Client: The target is a HicB family protein from Pseudomonadota, possibly a single domain of it, and the binder is a 67-residue minibinder.

Target: MSYLKYKGYLGTIEPDLETGELFGKLAFIRDLVTYAAETLKALEIAFQQSVDGYLEACAEVNKQPDQPFKGTFNVRISPELHRKAVLAASGHSLNAFVSDAIQEKLMRLGV

Starting design: GRARSVSMQIIDVEPGRVRIFARDGRDPGRRPTEVARLRAREGQSLEALAEEAVRRAREIAREILAQ

In silico complex, binder last:
Amino acid sequence: MSYLKYKGYLGTIEPDLETGELFGKLAFIRDLVTYAAETLKALEIAFQQSVDGYLEACAEVNKQPDQPFKGTFNVRISPELHRKAVLAASGHSLNAFVSDAIQEKLMRLGV
Amino acid sequence: GRARSVSMQIIDVEPGRVRIFARDGRDPGRRPTEVARLRAREGQSLEALAEEAVRRAREIAREILAQ
């Protein structure tokens, strides 16, 4: 899936077949930021303006803007898998072990 | 080239309170304008509030694009 990119945010591109217009939203954040335009060129501009507008609106309300990828997230795994991962890391960082595992998986998928 | 565009920012400022901002792509001021505030009604779930906020933002966006 292709995303628009600006100031570290990602935006979707979605056609509205009923109206013939284009719309999208900022991806991978909790707040909802949307944009719409009549052409793809205008949509790219609307996306960039939506990011700038989001940052300005957050400042207006004294809220820290959501970031799409902070590098931290919660996972839930079986107690057995958890134990095996800790033991396999052998006193080294569990974070590094998991990061390496994710990287290996992504490399297998060609990502 | 005056292709119409709009962006909407639906911001959860705290649990149960949503502020909605809009930016008309042709607004010379370029600052987002607060266009709605929603507060969870008694007994309304946060998920229902979020769905209401999305519906309200879509209505406002279509009005802006229709201008």

How does the binder sit?

Consultant: All structures and binding effects here are computed, not measured. The binder's first strand pairs with a target strand: binder R4, V6, M8 and I10 make backbone hydrogen bonds with target E38, A36, T34 and L32, respectively. Binder S7, Q9 and I11 lie against the target helix that includes S50, Y54 and A57. The binder's second strand and loop residue P32 cover more of that helix.

Client: What does D12->P do in the binder's first strand?

Consultant: The modelled interface holds level, so the starting design remains the incumbent. Proline keeps the hydrogen bond to target K63 but loses the one to target D31, and binder R23 stops packing on target Q49. Removing the like charge beside D31 may offset those losses.

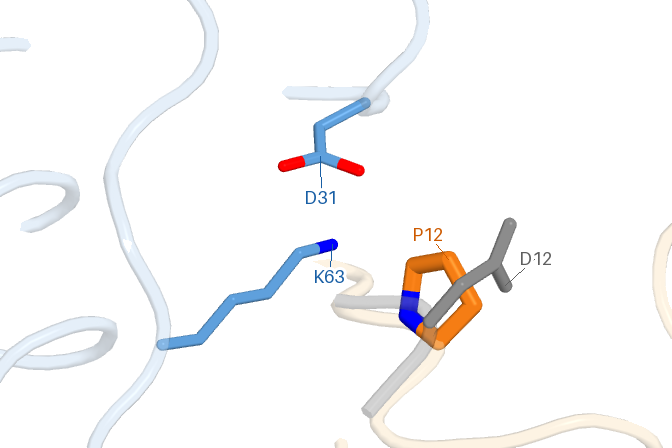
Binder D12->P near target D31 and K63, with the old side chain gray, the new one orange and target residues blue. Here and below, any dashes link polar atoms that lie close in one sampled model; the discussion ignores those that don't recur across predictions.

Client: And M8->V, midway along that strand?

Consultant: The modelled interface is about the same, and the incumbent stays. Both residues meet target T34 through backbone hydrogen bonding, which valine can supply as readily as methionine.

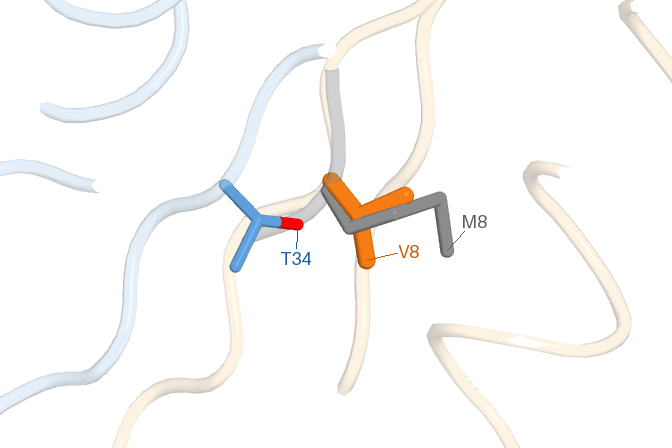
Binder M8->V beside target T34.

Client: What about R4->K, in the loop leading into the strand?

Consultant: The modelled interface improves, and this design becomes the incumbent. Lysine keeps the positive charge, backbone pairing and packing at acidic target E38, while dropping a second hydrogen bond to it. These contacts do not explain the gain.

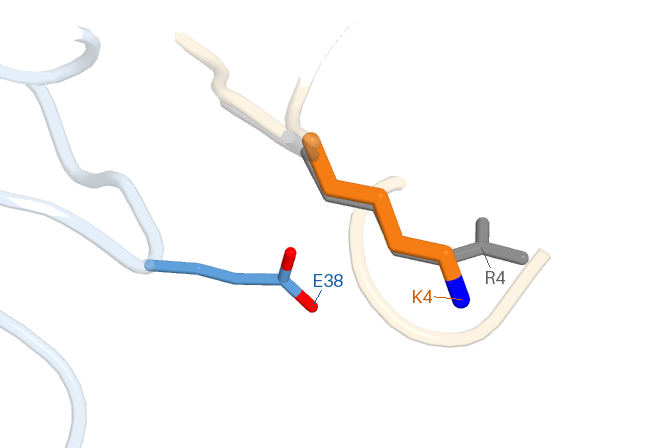
Binder R4->K beside target E38.

Client: How does P32->G fare in the binder's loop?

Consultant: It leaves the modelled interface essentially unchanged and is not kept. Proline rests on target G53 and E56, whereas glycine makes no lasting contact. Binder S7 gains a hydrogen bond to target S50, which may compensate.

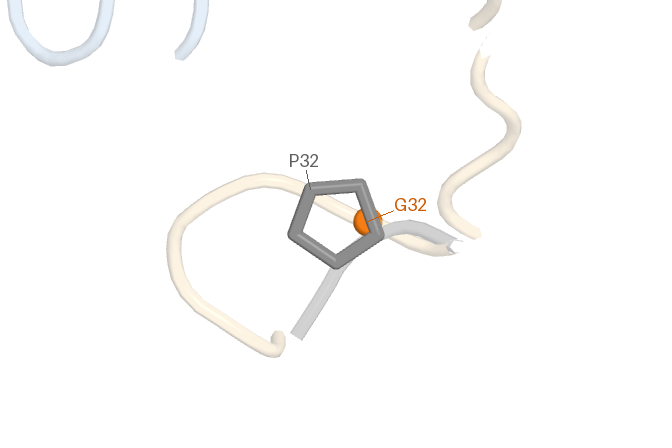
Binder P32->G, with the old binder laid onto the new pose and no target residue near enough to draw.

Client: What of K4->G together with P32->D?

Consultant: The modelled interface deteriorates. Glycine gives up lysine's pairing and packing with target E38, only grazing that region. Aspartate still touches target G53 but brings a negative charge near target E56. Either substitution could be responsible, and new packing by binder A3 and I11 does not rescue the design.

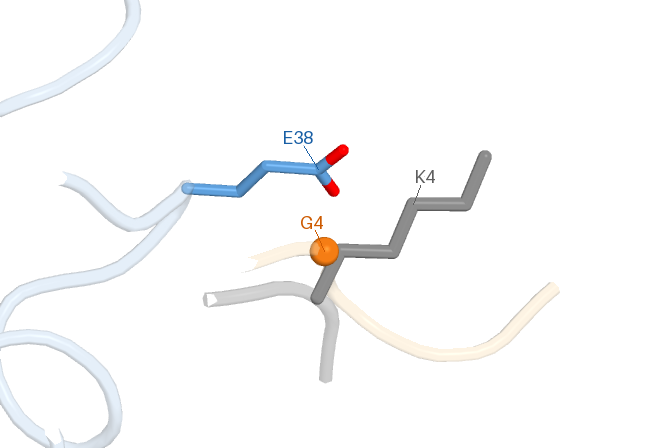
Binder K4->G near target E38.

Client: And K4->R with Q9->P?

Consultant: Here the modelled interface deteriorates sharply. No reliable pose emerges, so there are no contacts to compare with glutamine's packing on target V33, G53 and Y54. Arginine merely restores the starting residue, which points to the proline. Its constrained ring and missing backbone NH probably disrupt the middle of the strand.

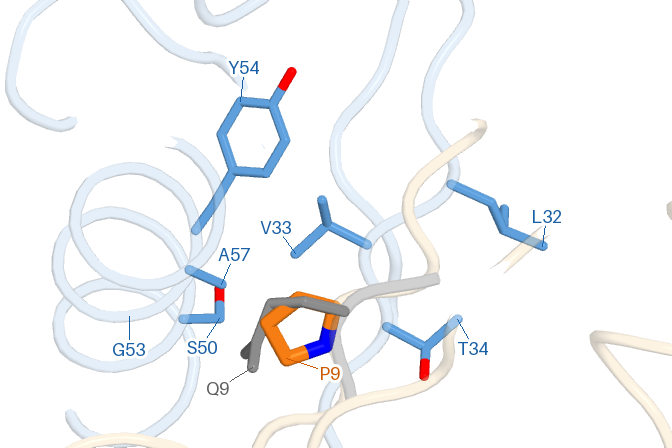
Binder Q9->P with target L32, V33, T34, S50, G53, Y54 and A57.

Client: What happens with D12->N?

Consultant: The modelled interface deteriorates severely. The binder adopts a different pose, with asparagine pairing and packing with target L32 in place of aspartate's hydrogen bonds to target D31 and K63. That suggests the strand has slipped out of register. Removing the negative charge is evidently no guarantee of a gain.

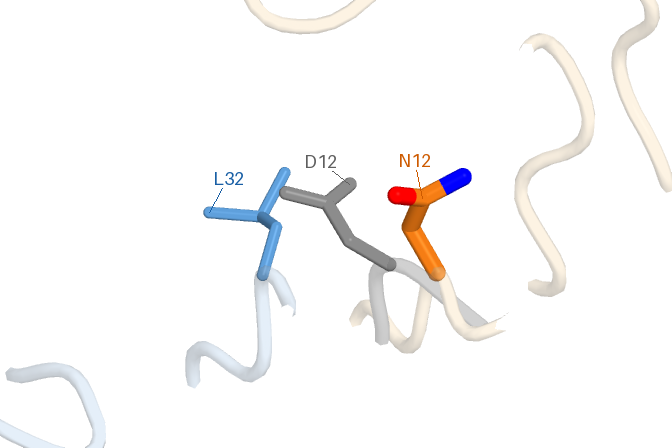
Binder D12->N near target L32, with the old binder laid onto the new pose.

Client: And D12->E?

Consultant: With glutamate, the modelled interface deteriorates. It too trades the bonds to target D31 and K63 for backbone pairing with target L32, while binder I11 gains packing on target Y54. Aspartate and proline both retain the K63 bond, so that bond may mark the favored alignment.

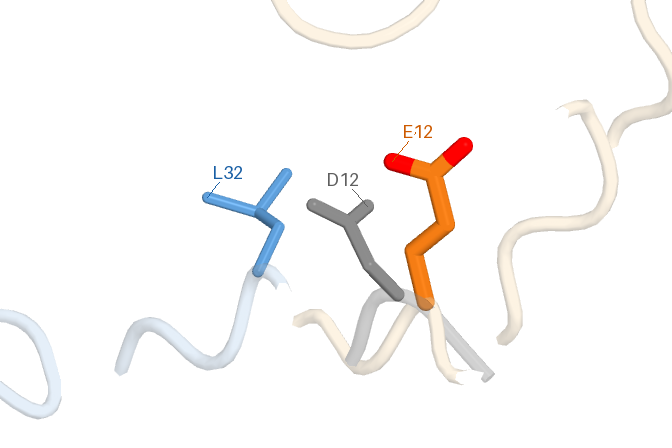
Binder D12->E near target L32, with the old binder laid onto the new pose.

Client: What does I10->T do in the paired strand?

Consultant: The modelled interface deteriorates. Threonine preserves the pairing and packing with target L32 and adds a hydrogen bond to its backbone, and binder K4 gains one to target E38. A polar side chain probably suits the neighboring leucine less well than isoleucine does, despite the extra bonds.

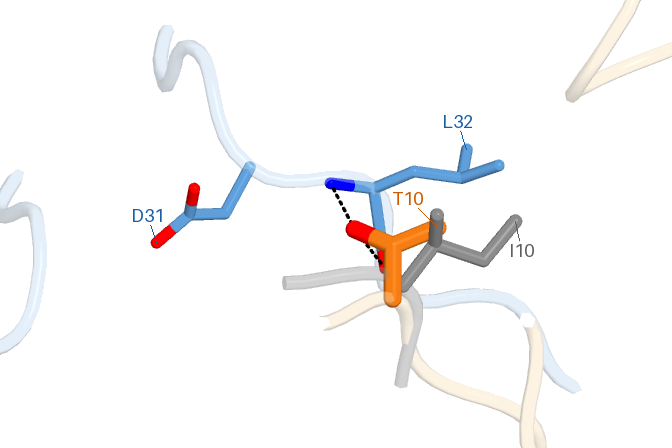
Binder I10->T beside target D31 and L32.

Client: How about V6->A, near the start of that strand?

Consultant: This substitution makes the modelled interface deteriorate. Backbone pairing with target A36 survives, and binder I11 gains packing on target Y54, so the contacts offer no clear cause. Alanine favors strands less than valine does, which may matter.

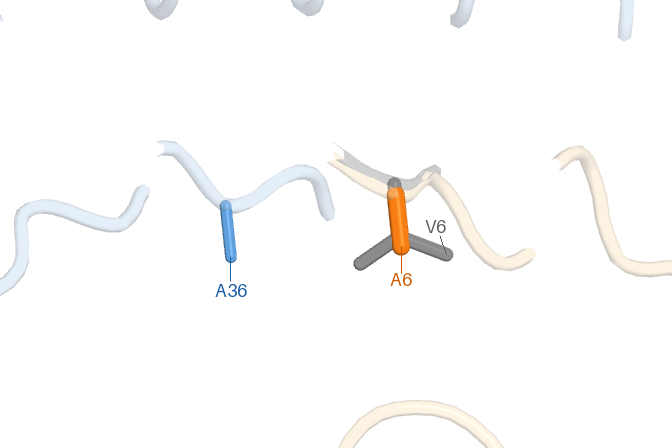
Binder V6->A beside target A36.

Client: What follows from P32->E in the binder?

Consultant: The modelled interface deteriorates. Proline's packing on target G53 and E56 disappears, and glutamate finds no stable partner. Glycine loses the same packing without penalty, so repulsion from E56 is the likelier cause, consistent with the design carrying aspartate here.

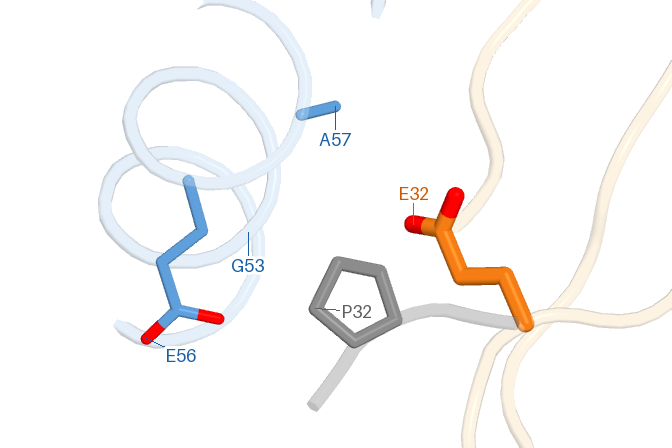
Binder P32->E near target G53, E56 and A57.

Client: And I10->E combined with L65->M in the binder's helix?

Consultant: The pair makes the modelled interface deteriorate. Glutamate keeps the backbone pairing with target L32 but loses isoleucine's packing on it. Methionine settles against target E21, A36 and A37, where leucine only brushes the first two. The threonine result makes polarity at binder position 10 a reasonable suspect, but the two effects cannot be separated.

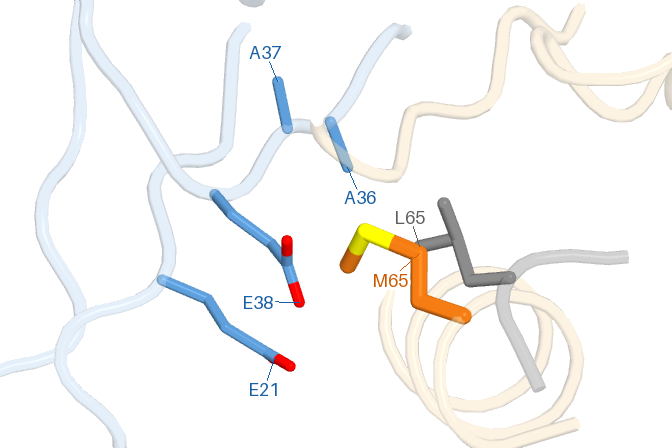
Binder L65->M near target E21, A36, A37 and E38.

Client: What about Q9->I, facing the target helix?

Consultant: The modelled interface improves, making this design the incumbent, with K4 carried along. Isoleucine touches the same target residues as glutamine: V33, G53 and Y54. A hydrophobic, strand-favoring side chain plausibly fits that largely nonpolar patch better. Binder S7 also gains a hydrogen bond to the backbone of target A46.

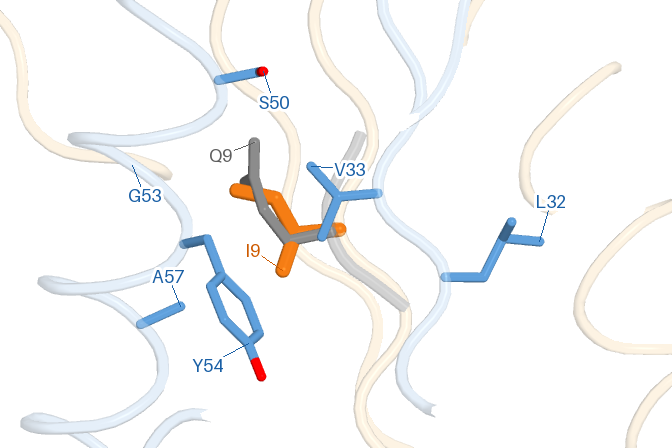
Binder Q9->I with target L32, V33, S50, G53, Y54 and A57.

Client: How does M8->L compare?

Consultant: Against the incumbent, the modelled interface deteriorates. Pairing with target T34 persists, and binder S7, I11 and D12 even gain contacts with target S50, V61 and D31, respectively. With both methionine and valine tolerated here, the contacts leave this result unexplained.

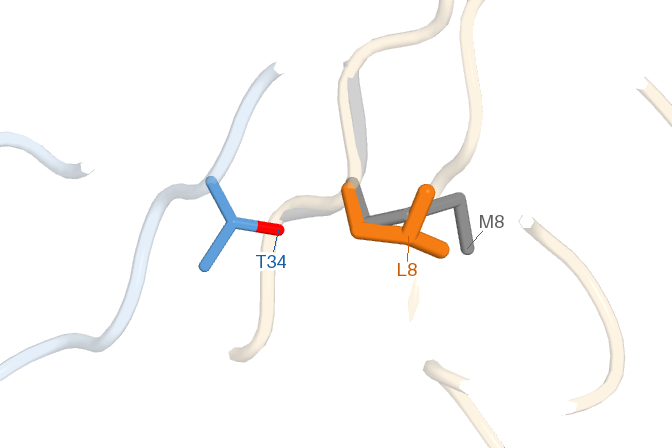
Binder M8->L beside target T34.

Client: And I9->P?

Consultant: The modelled interface deteriorates drastically. Isoleucine's fit against target V33, G53 and Y54 gives way to a binder with no dependable pose. This time proline is the only substitution, supporting the inference that it disrupts the strand here.

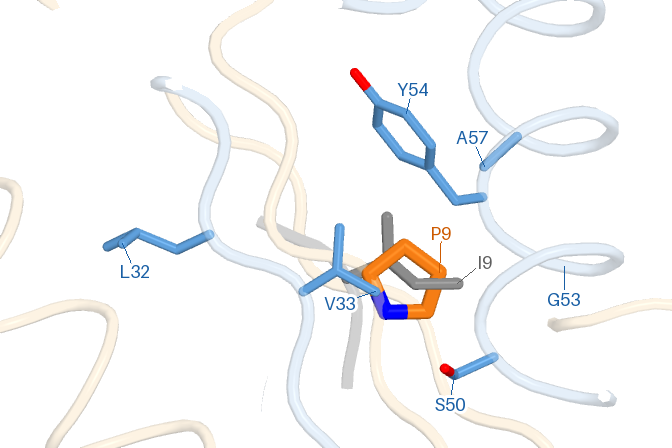
Binder I9->P with target L32, V33, S50, G53, Y54 and A57.

Client: What about I10->V with V54->A in the binder's helix?

Consultant: The modelled interface improves, and this design takes over as the incumbent. Valine keeps the pairing and nonpolar packing with target L32, while binder position 54 only skims L32 before and after. Binder I11 gains packing on target V61, and binder D12 a hydrogen bond to target D31. Smaller side chains may let the strand settle better, though neither substitution can be credited alone.

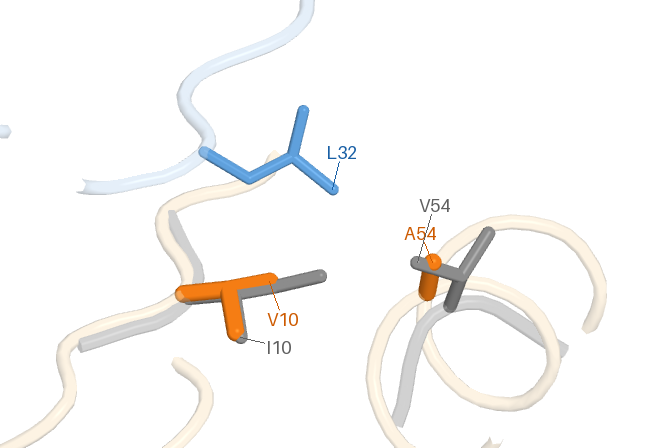
Binder I10->V and V54->A near target L32.

Client: Which design is best overall?

Consultant: That last one, carrying R4->K, Q9->I, I10->V and V54->A. Its modelled interface is much improved over the start and is predicted with confidence.

Final design: GRAKSVSMIVIDVEPGRVRIFARDGRDPGRRPTEVARLRAREGQSLEALAEEAARRAREIAREILAQ

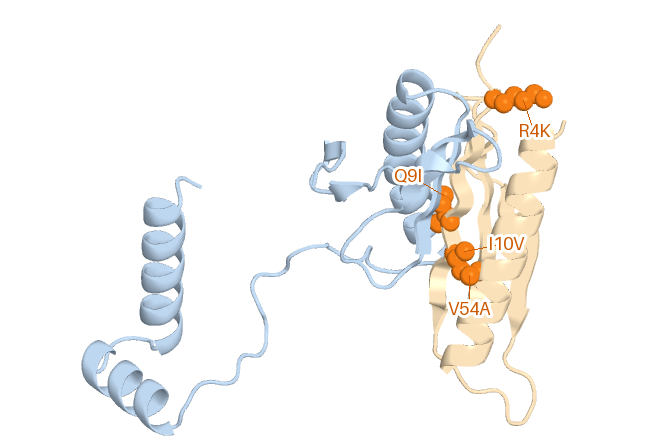
The whole final complex, with the target pale blue, the binder pale orange and side chains that differ from the start as orange spheres.

Client: So what does this target want from a binder?

Consultant: The predictions favor a strand held in register, with binder positions 4, 6, 8 and 10 pairing with target E38, A36, T34 and L32. They prefer lysine at 4, valine over alanine at 6, and methionine or valine at 8. Position 9 does best with isoleucine against target V33, G53 and Y54. Position 10 suits a branched nonpolar residue, with valine favored in combination with binder A54. At 12, aspartate or proline preserves the bond to target K63.

Binder I11, V13, R19 and F21 cover the target helix around A57 and V61, and binder S7 and R23 hydrogen-bond to its backbone, though no substitution tests these positions.

The predictions disfavor proline at binder position 9, asparagine or glutamate at 12, polar residues at 10, leucine at 8, and acidic residues at 32, near target E56. Added hydrogen bonds alone do not ensure a better modelled interface.